# Substitutions in an antibody Fv against the SIS domain of Candida albicans glutamine–fructose-6-phosphate aminotransferase

Target sequence: WLSTIRRCRRIIMIACGTSYHSCLATRSIFEELTEIPVSVELASDFLDRRSPVFRDDTCVFVSQSGETADSILALQYCLERGALTVGIVNSVGSSMSRQTHCGVHINAGPEIGVASTKAYTSQYIALVMFALSLSNDSIS

Starting Fv: VH: QVQLVQSGAEVKKPGASVKVSCKAFGYTFTKNFIHWVRQAPGQGLEWVGWISPNSDLTKYAQKFQGRVTMTRDTSISTAYMELSRLRSDDTAVYYCARNELIEKVLVIDVWGQGTMVTVSS VL: DIQMTQSPSSVSASVGDRVTIACRASQDIESYLNWYQQRPGKAPQLLIYAASNLQSGVPSRFSGSGSGTDFTLTINSLQPEDFATYYCQQNKILPLTFGGGTKLEIK

Predicted complex (target, then binder):
């Protein structure tokens, strides 16, 4: 999925509450590292506006529980429009982690394959690690 | 006019399964999630789960996980709930209901008439 | 899961009275709270969404207030048709959860 995401037109980060602020805090460094345009959306506003979503967009859902009703509705909206969906979720086995095309894992080293599920800081780190994975220039 | 019409009352023995249908009228079925909510006699409302009418996106309340399956047939605008390994405490009226978004807010705006499921030996 | 606690479990009042029903969430649900009315033998009906907004067709004697964890449904000038059970319901996080209900009996 990484190669598909690297070629996407833009990334739409969709979140609620404190996860929305995690997305805002990482937006500029994510764009700098990946050179992919990033929009940050509050799930309820995104749904209310019926924001355009295309097949070559990547929709990134950031959630603590993965069970936020607004985010799941937004996920369905993006799936119906054929966008690639990525879940960054603090809870394992959630609705969002099961229904997105792929999840992002924090791989901090060979000893640990699972990232901390804590708070706002964990989401910030996961987003930065995701951006670093996308910015890998191994193709060149 | 928007309407949800459910299948008729059912009587089942413990250990059996029941499948309740919910046919949608008066709106585009594929635009809205369908909730299932039950109410035991003289008791309150209990959310069973919901289903997208367009995808495999489902969520079930933990107490029904492993016993409930929600499906749909978009060609006939119908949602289904199947509950297996029935027990006497599954005796309830089962409602389907439409999820709607009003001014950014998730609501349950239209309810079916309910289907009484009685589980007795 | 978010637990929703309603009080009182039942209330008796006269036509014309003001009745207040409380609902408390076990954690912050902002304004993600709905109120439903269920008349005997009928399916529930939406009264109030987002804590304070009246659904179309609901009489103005109904009002909702609160945010965070503490919410209130108020009925001003109680009418005979208001005999019903009232449920609060949070819609912030799945599973959706309802309060235990408040049965309103008319004296």
């Amino acid at each position: 999925w990484l190669s598909t995401i690297r070629r996407c037109r833009r990334i739409i980060m969709i979140a609620c509450g404190t996860s929305y602020h995690s997305c805002l805090a990482t937006r500029s460094i994510f764009e700098e590292l990946t050179e992919i345009p990033v929009s940050v959306e509050l799930a309820s506003d995104f749904l209310d506006r019926r924001s355009p979503v295309f097949r070559d967009d990547t929709c990134v859902f950031v959630s603590q529980s993965g069970e936020t009703a607004d985010s799941i509705l937004a996920l369905q909206y993006c799936l119906e429009r054929g966008a690639l969906t990525v879940g960054i979720v603090n809870s394992v086995g959630s609705s969002m982690s099961r229904q997105t095309h792929c999840g992002v894992h924090i791989n901090a080293g060979p000893e640990i394959g699972v990232a901390s599920t804590k708070a706002y800081t964990s989401q910030y780190i996961a987003l930065v690690m995701f951006a670093l994975s996308l910015s890998n220039d191994s193709i060149s | 006019q928007v309407q949800l019409v459910q299948s008729g009352a059912e009587v089942k023995k413990p250990g059996a399964s029941v499948k309740v249908s919910c046919k949608a009228f008066g709106y585009t079925f594929t635009k809205n999630f369908i909730h299932w909510v039950r109410q035991a006699p003289g008791q309150g409302l209990e959310w069973v789960g919901w289903i997208s009418p367009n995808s495999d996106l489902t969520k079930y309340a933990q107490k029904f996980q492993g016993r409930v399956t929600m499906t749909r047939d978009t060609s006939i605008s119908t949602a289904y709930m199947e509950l297996s390994r029935l027990r006497s405490d599954d005796t309830a009226v089962y409602y389907c209901a439409r999820n709607e978004l009003i001014e950014k807010v998730l609501v349950i705006d239209v309810w079916g008439q309910g289907t009484m499921v009685t589980v007795s030996s | 899961d978010i637990q929703m606690t309603q009080s009182p479990s039942s209330v008796s009042a006269s036509v014309g009275d003001r009745v207040t029903i409380a609902c408390r969430a076990s954690q912050d649900i902002e304004s993600y709270l709905n109120w439903y009315q269920q008349r005997p033998g009928k399916a529930p009906q939406l009264l109030i969404y987002a804590a304070s907004n009246l659904q179309s067709g609901v009489p103005s004697r109904f009002s909702g207030s609160g945010s965070g964890t503490d919410f209130t449904l108020t009925i001003n000038s109680l009418q005979p048709e208001d005999f019903a059970t009232y449920y609060c319901q949070q819609n912030k996080i799945l599973p959706l959860t309802f309060g235990g209900g408040t049965k309103l009996e008319i004296k």

The site was mostly helical. Its hydrophobic residues, Leu47, Ala69, Ile72 and Leu73, lay among the acidic Asp45, Asp48, Asp70 and Glu80 and the polar Gln76 and Gln99, while a loop contributed Glu67 and Thr68. Antibody residues are marked HC (heavy chain) or LC (light chain) and numbered sequentially along each chain; unmarked residues belong to the target.

All structures and outcomes were computed rather than measured, with changes in binding inferred from how a structure prediction model rated each interface. Each design was compared with its parent, the best design up to that point.

## 1. HC Leu101→Arg

This CDR-H3 substitution scored above the starting Fv and was carried forward. Leucine had packed against Leu47 and Leu73. Arginine kept the Leu47 contact and formed salt bridges with Asp48 and Asp70, although LC Tyr32 lost its hydrogen bond to Asp70. A long aliphatic stem with a positive tip probably suited this meeting of hydrophobic and acidic surfaces.

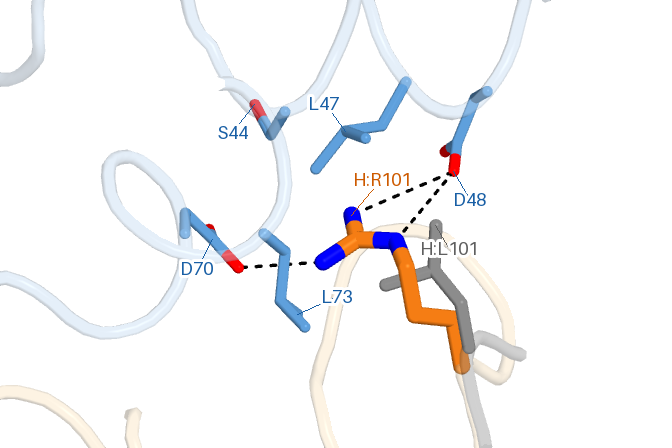
HC Leu101→Arg, with the old side chain in gray, the new one in orange and target Leu47, Asp48, Asp70 and Leu73 in blue. The close-ups each come from a single predicted structure, whose polar contacts are dashed; some don't hold up in repeat predictions, and the text doesn't count them.

## 2. HC Lys104→Gly

Removing this CDR-H3 side chain left the design about level with the parent, which was retained. Lysine had formed a salt bridge with Asp45 and met Asp48 through packing and a backbone hydrogen bond, whereas glycine only grazed the target. Either those interactions contributed little, or new ones, including HC Arg101 against Leu73, compensated.

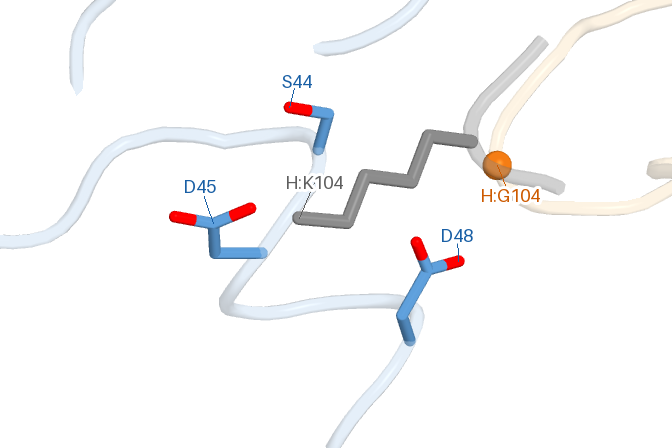
HC Lys104→Gly beside target Ser44, Asp45 and Asp48.

## 3. HC Leu57→Asp/LC Asn91→Leu

The pair scored slightly above the parent and replaced it. In CDR-H2, aspartate kept leucine's contacts with Gln76 and Gln99, gave up Leu79 and added a hydrogen bond to Gln76. LC residue 91, in CDR-L3, hardly reached Ala69 in either form. Elsewhere, LC Tyr32 regained its bond to Asp70, while HC Ser52 lost its bond to Gln76 and HC Arg101 its salt bridge with Asp48. The small gain could not be assigned to either substitution.

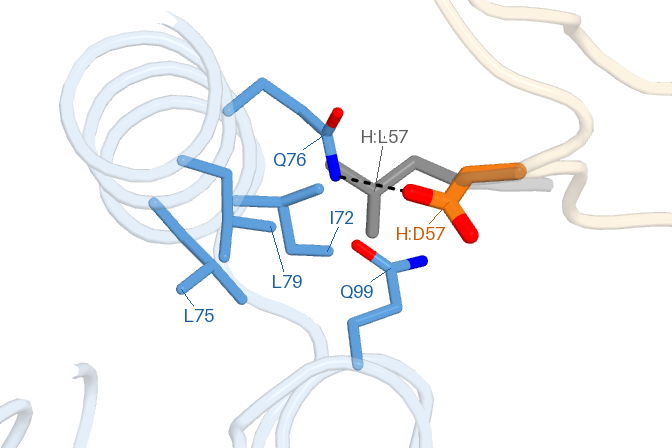
HC Leu57→Asp with target Ile72, Leu75, Gln76, Leu79 and Gln99.

## 4. HC Asp57→Leu

The reversion scored about the same as the parent, so aspartate stayed. Leucine exchanged the hydrogen bond to Gln76 for packing against Ile72 and Leu75 and a backbone bond to Gln99, and HC Ser52 again bonded to Gln76. The position apparently accepted either polar or hydrophobic contacts, which argued against crediting aspartate alone for the preceding gain.

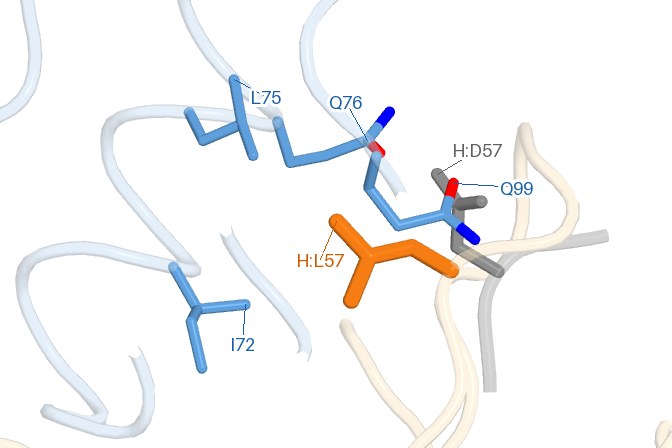
HC Asp57→Leu near target Ile72, Leu75, Gln76 and Gln99.

## 5. HC Phe33→Leu/LC Lys92→Phe

This design roughly matched the parent and was not kept. In CDR-H1, the smaller leucine held Leu73 but no longer reached Gln76. In CDR-L3, phenylalanine preserved the backbone hydrogen bond with Ala69 and added packing against Thr68. The loss and gain may have offset each other, or both may have been minor.

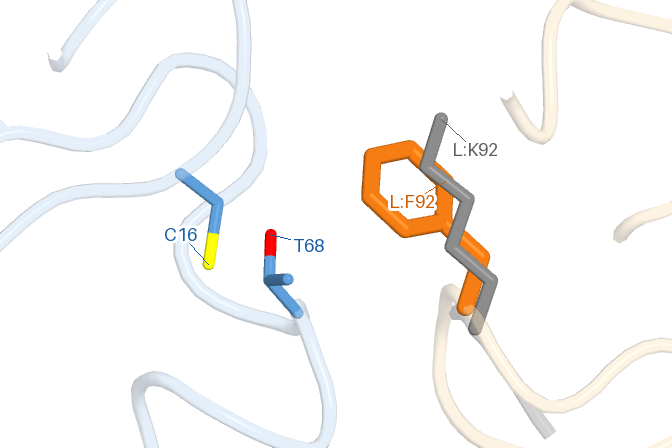
LC Lys92→Phe with target Cys16 and Thr68.

## 6. HC Trp50→Tyr/HC Asp57→Thr

Together, these CDR-H2 substitutions scored below the parent. Tryptophan had spanned Ala69, Ile72 and Leu73, but tyrosine reached only Leu73. Threonine kept the hydrogen bond to Gln76 and lost contact with Gln99, and the bonds from HC Asn54 to Glu80 and HC Ser55 to Gln76 disappeared. Reduced coverage of the hydrophobic patch was a plausible cause, although neither substitution was tested alone.

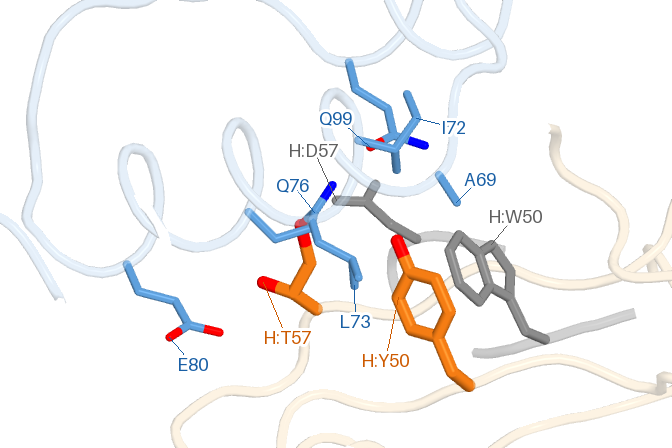
HC Trp50→Tyr/HC Asp57→Thr facing target Ala69, Ile72, Leu73, Gln76, Glu80 and Gln99.

## 7. HC Phe33→Tyr/HC Arg101→Met

The combination scored below the parent and was dropped. Tyrosine lay against Leu73 and Gln76 as phenylalanine had. Methionine packed against Ser44 and Leu47 but, being uncharged, could not replace arginine's salt bridge with Asp70. HC Ser55 and HC Asp57 also lost their hydrogen bonds to Gln76. The missing charge was one possible explanation, but this design alone could not separate the two substitutions.

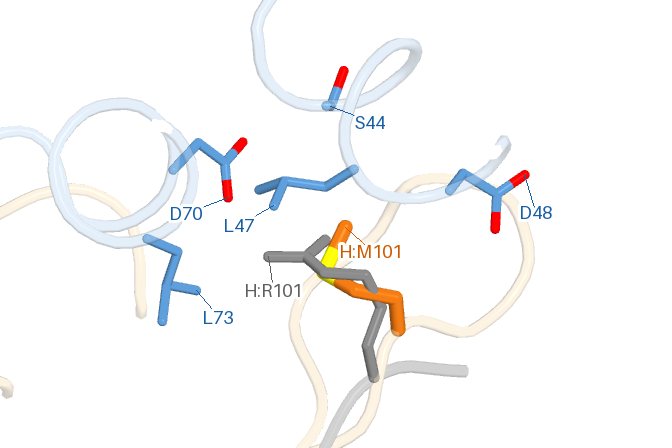
HC Arg101→Met among target Ser44, Leu47, Asp48, Asp70 and Leu73.

## 8. LC Lys92→Leu

Leucine scored on a par with the parent and was not adopted. The hydrogen bond with Ala69 joined two backbones and survived, as it had with phenylalanine. This position seemed to act through its main chain, leaving the side chain fairly free to vary.

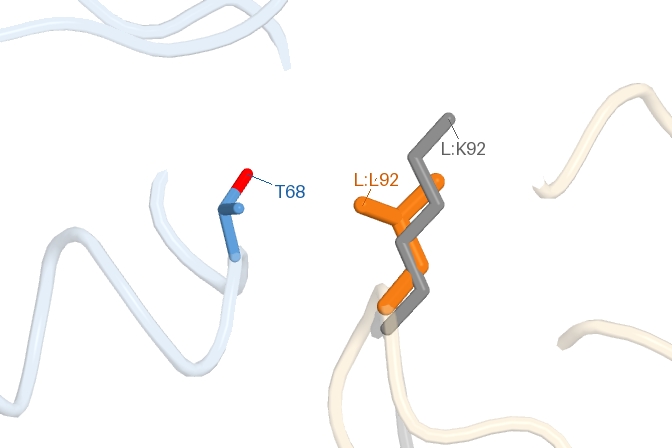
LC Lys92→Leu next to target Thr68.

## 9. HC Thr58→Glu/HC Arg101→Asp

This design scored far below the parent. It could not be placed reliably on the target, so its contacts were unknown. In the parent, HC Thr58 in CDR-H2 had only brushed Gln99, while HC Arg101 engaged Leu47 and Asp70. Removing a positive charge and adding two negative ones probably worked against so acidic a site, though each substitution's share was unresolved.

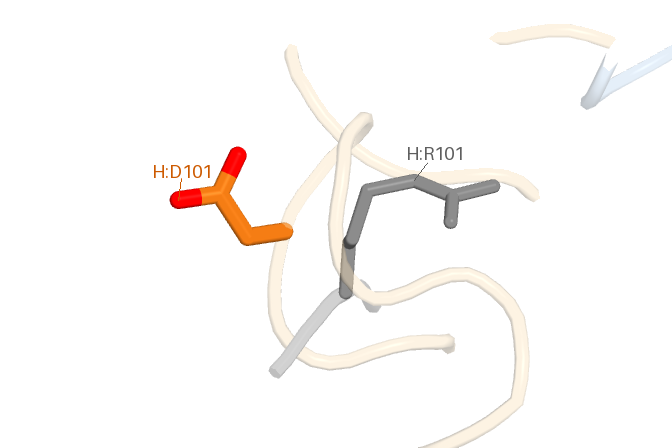
HC Arg101→Asp, with the parent overlaid on the new pose and no target residue near enough to draw.

## 10. HC Ser55→Phe

With phenylalanine at this CDR-H2 position, the design scored far below the parent. Serine's hydrogen bond to Gln76 gave way to packing against Gln99, and the antibody moved on the target. HC Phe33 lost Leu73, and HC Trp50 lost both Ala69 and Leu73. The rigid, bulky ring may not have fitted the original arrangement, thereby disrupting the central hydrophobic contacts.

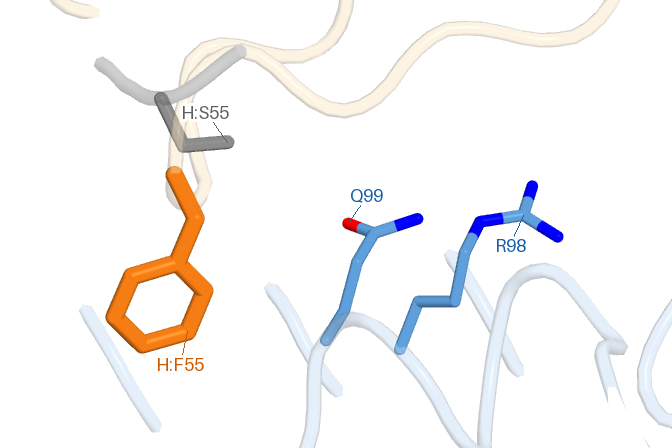
HC Ser55→Phe near target Arg98 and Gln99, with the parent overlaid on the new pose.

## 11. HC Phe33→Tyr

On its own, tyrosine scored level with the parent, and phenylalanine was retained. Both rings packed against Leu73 and Gln76, so the added hydroxyl appeared to be tolerated. This pointed to HC Arg101→Met as the likelier source of the decline in design 7.

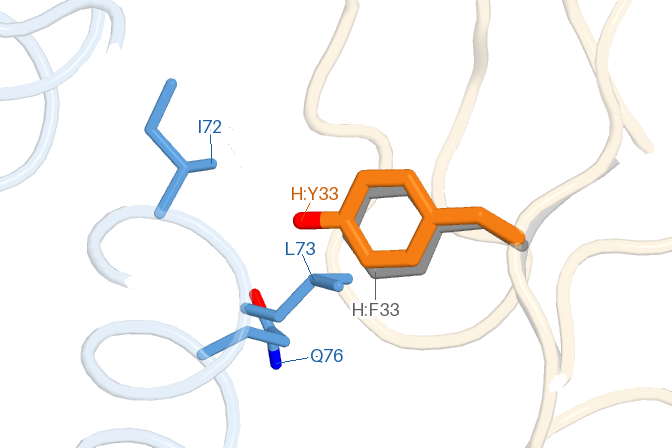
HC Phe33→Tyr with target Ile72, Leu73 and Gln76.

## 12. HC Asn54→Lys

This CDR-H2 substitution made no appreciable difference and was not kept. Lysine still packed against Glu80 and replaced asparagine's hydrogen bond with a salt bridge. Pairing charges carries a cost in lost hydration and side-chain freedom, which may have cancelled any advantage over the neutral bond.

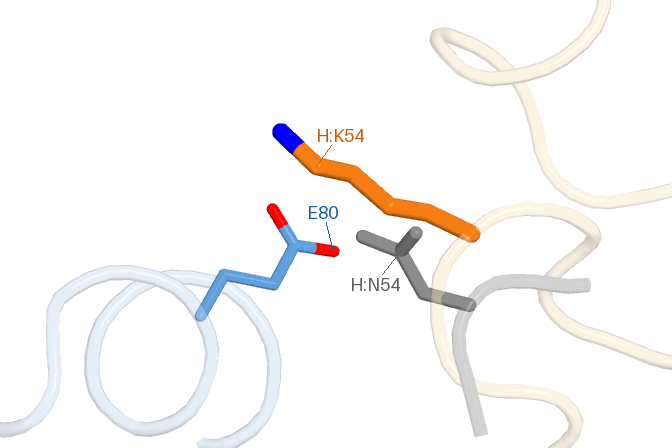
HC Asn54→Lys opposite target Glu80.

## 13. HC Ser55→Leu

The design scored about even with the parent, which stayed in place. Leucine gave up the hydrogen bond to Gln76 but packed against Gln76, Leu79 and Glu80. The bond therefore looked replaceable, and the penalty for phenylalanine more probably arose from its size and shape.

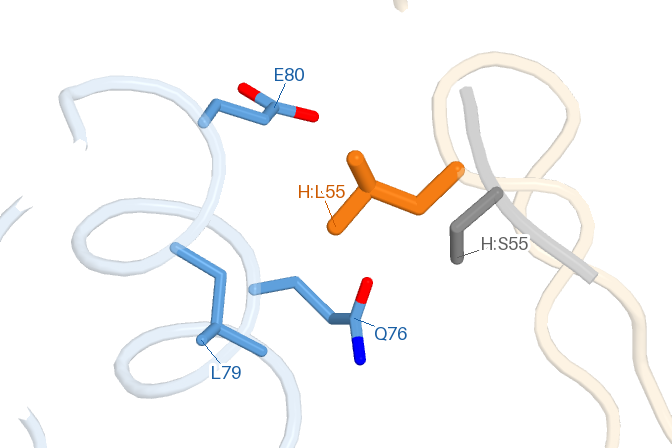
HC Ser55→Leu alongside target Gln76, Leu79 and Glu80.

## 14. HC Glu103→Asn/LC Leu94→Asn

These two substitutions scored far below the parent. HC residue 103, in CDR-H3, made only marginal contact with Asp48 before and after. In CDR-L3, asparagine preserved the backbone hydrogen bond with Glu67 but lost leucine's packing against Glu67 and Ile72, and the neighboring LC Ile93 lost Thr68. The contacts suggested that lost LC packing was responsible, but an effect of the HC substitution could not be excluded.

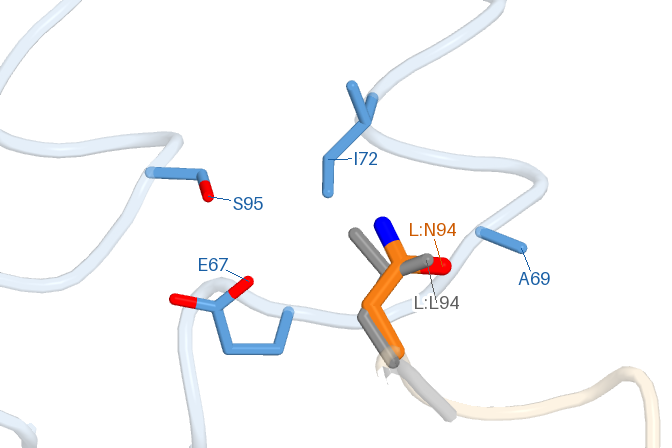
LC Leu94→Asn with target Glu67, Ala69, Ile72 and Ser95.

## 15. HC Val105→Ser

Serine at this CDR-H3 position scored slightly above the parent and was carried forward. Neither residue made a consistent contact with the target. Elsewhere, HC Lys59 gained packing against Glu67 and LC Tyr32 against Asp70. The benefit was presumably indirect, and the contacts did not reveal how it arose.

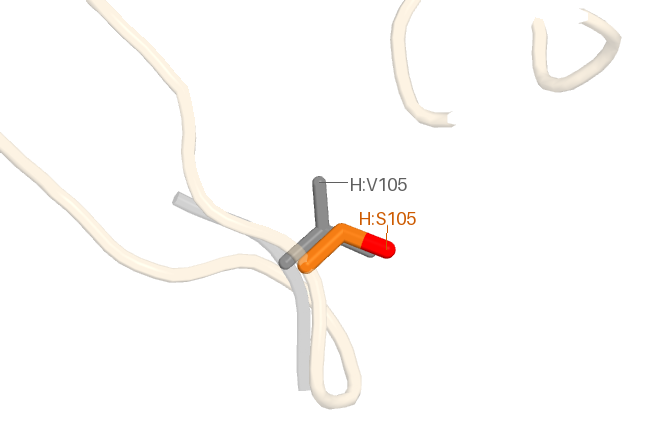
HC Val105→Ser, with no target residue close enough to be shown.

## 16. HC Asn54→Arg

Arginine scored much the same as the new parent and was not adopted. It kept the packing against Glu80, turned the hydrogen bond into a salt bridge and also bonded to the backbone of Leu79. As with lysine, a positive charge here offered no predicted advantage over asparagine.

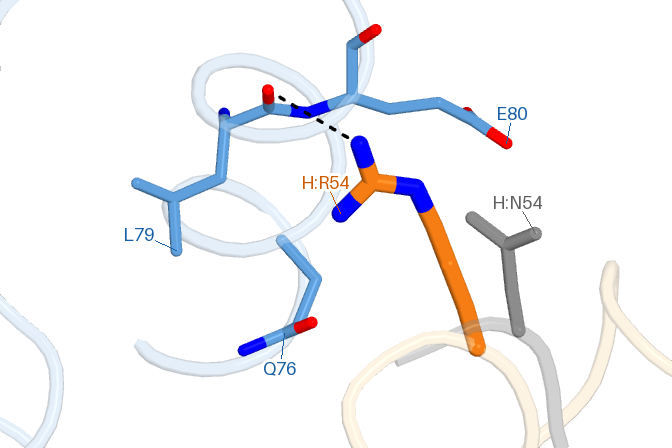
HC Asn54→Arg near target Gln76, Leu79 and Glu80.

## 17. HC Thr58→Trp

This design probably scored below the parent and was set aside. Threonine had scarcely touched Arg98 and Gln99, and tryptophan made only a backbone hydrogen bond to Arg98. HC Asn54 lost its packing against Glu80, while HC Arg101 gained interactions with Ser44 and Asp48. These mixed changes did not explain the apparent decline.

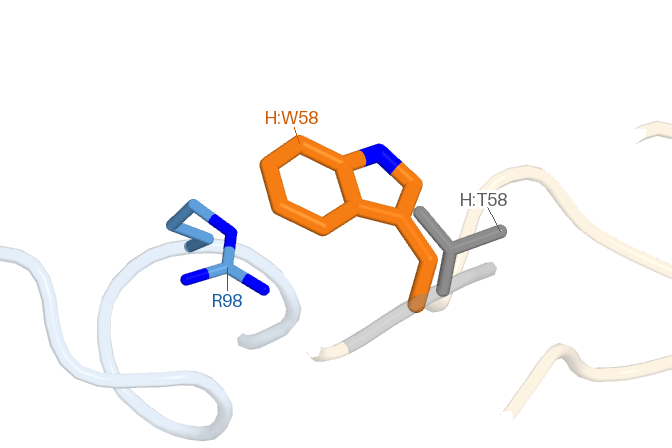
HC Thr58→Trp beside target Arg98.

## 18. HC Arg101→Leu

Restoring the original leucine scored far below the parent. Arginine had packed against Leu47 and paired with Asp70, and without it no reliable binding arrangement emerged. This agreed with the other variants at the position in suggesting a preference for positive charge. The starting Fv had docked with leucine here, however, so the intervening substitutions may have increased the reliance on arginine.

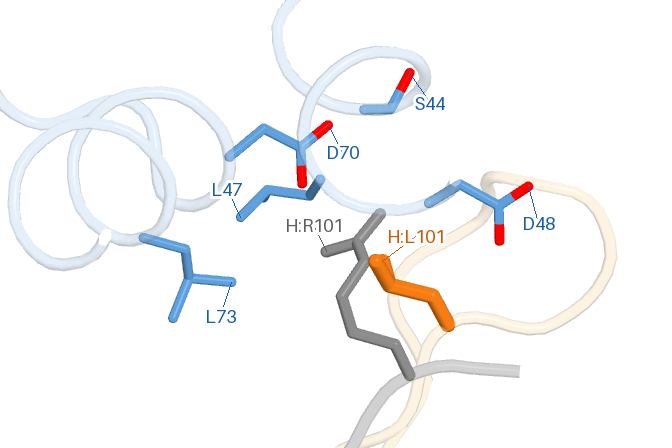
HC Arg101→Leu with target Ser44, Leu47, Asp48, Asp70 and Leu73.

## Final design

Design 15 was the best overall, combining HC Leu57→Asp/HC Leu101→Arg/HC Val105→Ser/LC Asn91→Leu. It scored far above the starting Fv, and its interface was predicted with moderate confidence.

Final Fv: VH: QVQLVQSGAEVKKPGASVKVSCKAFGYTFTKNFIHWVRQAPGQGLEWVGWISPNSDDTKYAQKFQGRVTMTRDTSISTAYMELSRLRSDDTAVYYCARNERIEKSLVIDVWGQGTMVTVSS VL: DIQMTQSPSSVSASVGDRVTIACRASQDIESYLNWYQQRPGKAPQLLIYAASNLQSGVPSRFSGSGSGTDFTLTINSLQPEDFATYYCQQLKILPLTFGGGTKLEIK

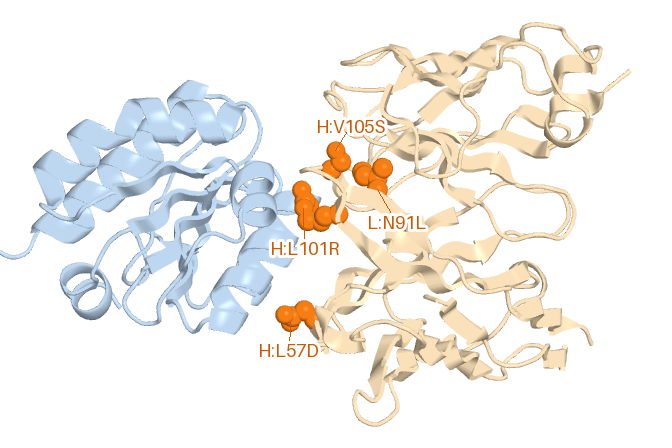
The whole final complex, with the target in pale blue, the Fv in pale orange and side chains that differ from the start as orange spheres.

## What the predictions favored

The clearest preference was for arginine at HC 101, where one side chain could pack against Leu47 and pair with Asp70. Every design that replaced it scored lower. Charge was not rewarded everywhere: salt bridges from HC 54 to Glu80 added no predicted benefit, and the one from HC Lys104 to Asp45 was dispensable.

The predictions also favored covering Ala69, Ile72 and Leu73 with hydrophobic side chains. These were phenylalanine or tyrosine at HC 33, tryptophan at HC 50 and leucine at LC 94, although the evidence for the last two came from paired substitutions. Around this center, HC Asn54, HC Ser55 and HC Asp57 supplied hydrogen bonds to Glu80 and Gln76, with leucine tolerated at either HC 55 or HC 57. The backbones of LC 92 and LC 94 bonded to Ala69 and Glu67. HC Lys59 paired with Glu67 and LC Tyr32 bonded to Asp70, but neither was varied.

The modelled results argued against phenylalanine at HC 55 and, less firmly, tryptophan at HC 58. They also disfavored the combinations that shrank HC Trp50, made LC 94 polar, or brought acidic residues to HC 58 and HC 101 against this already acidic site.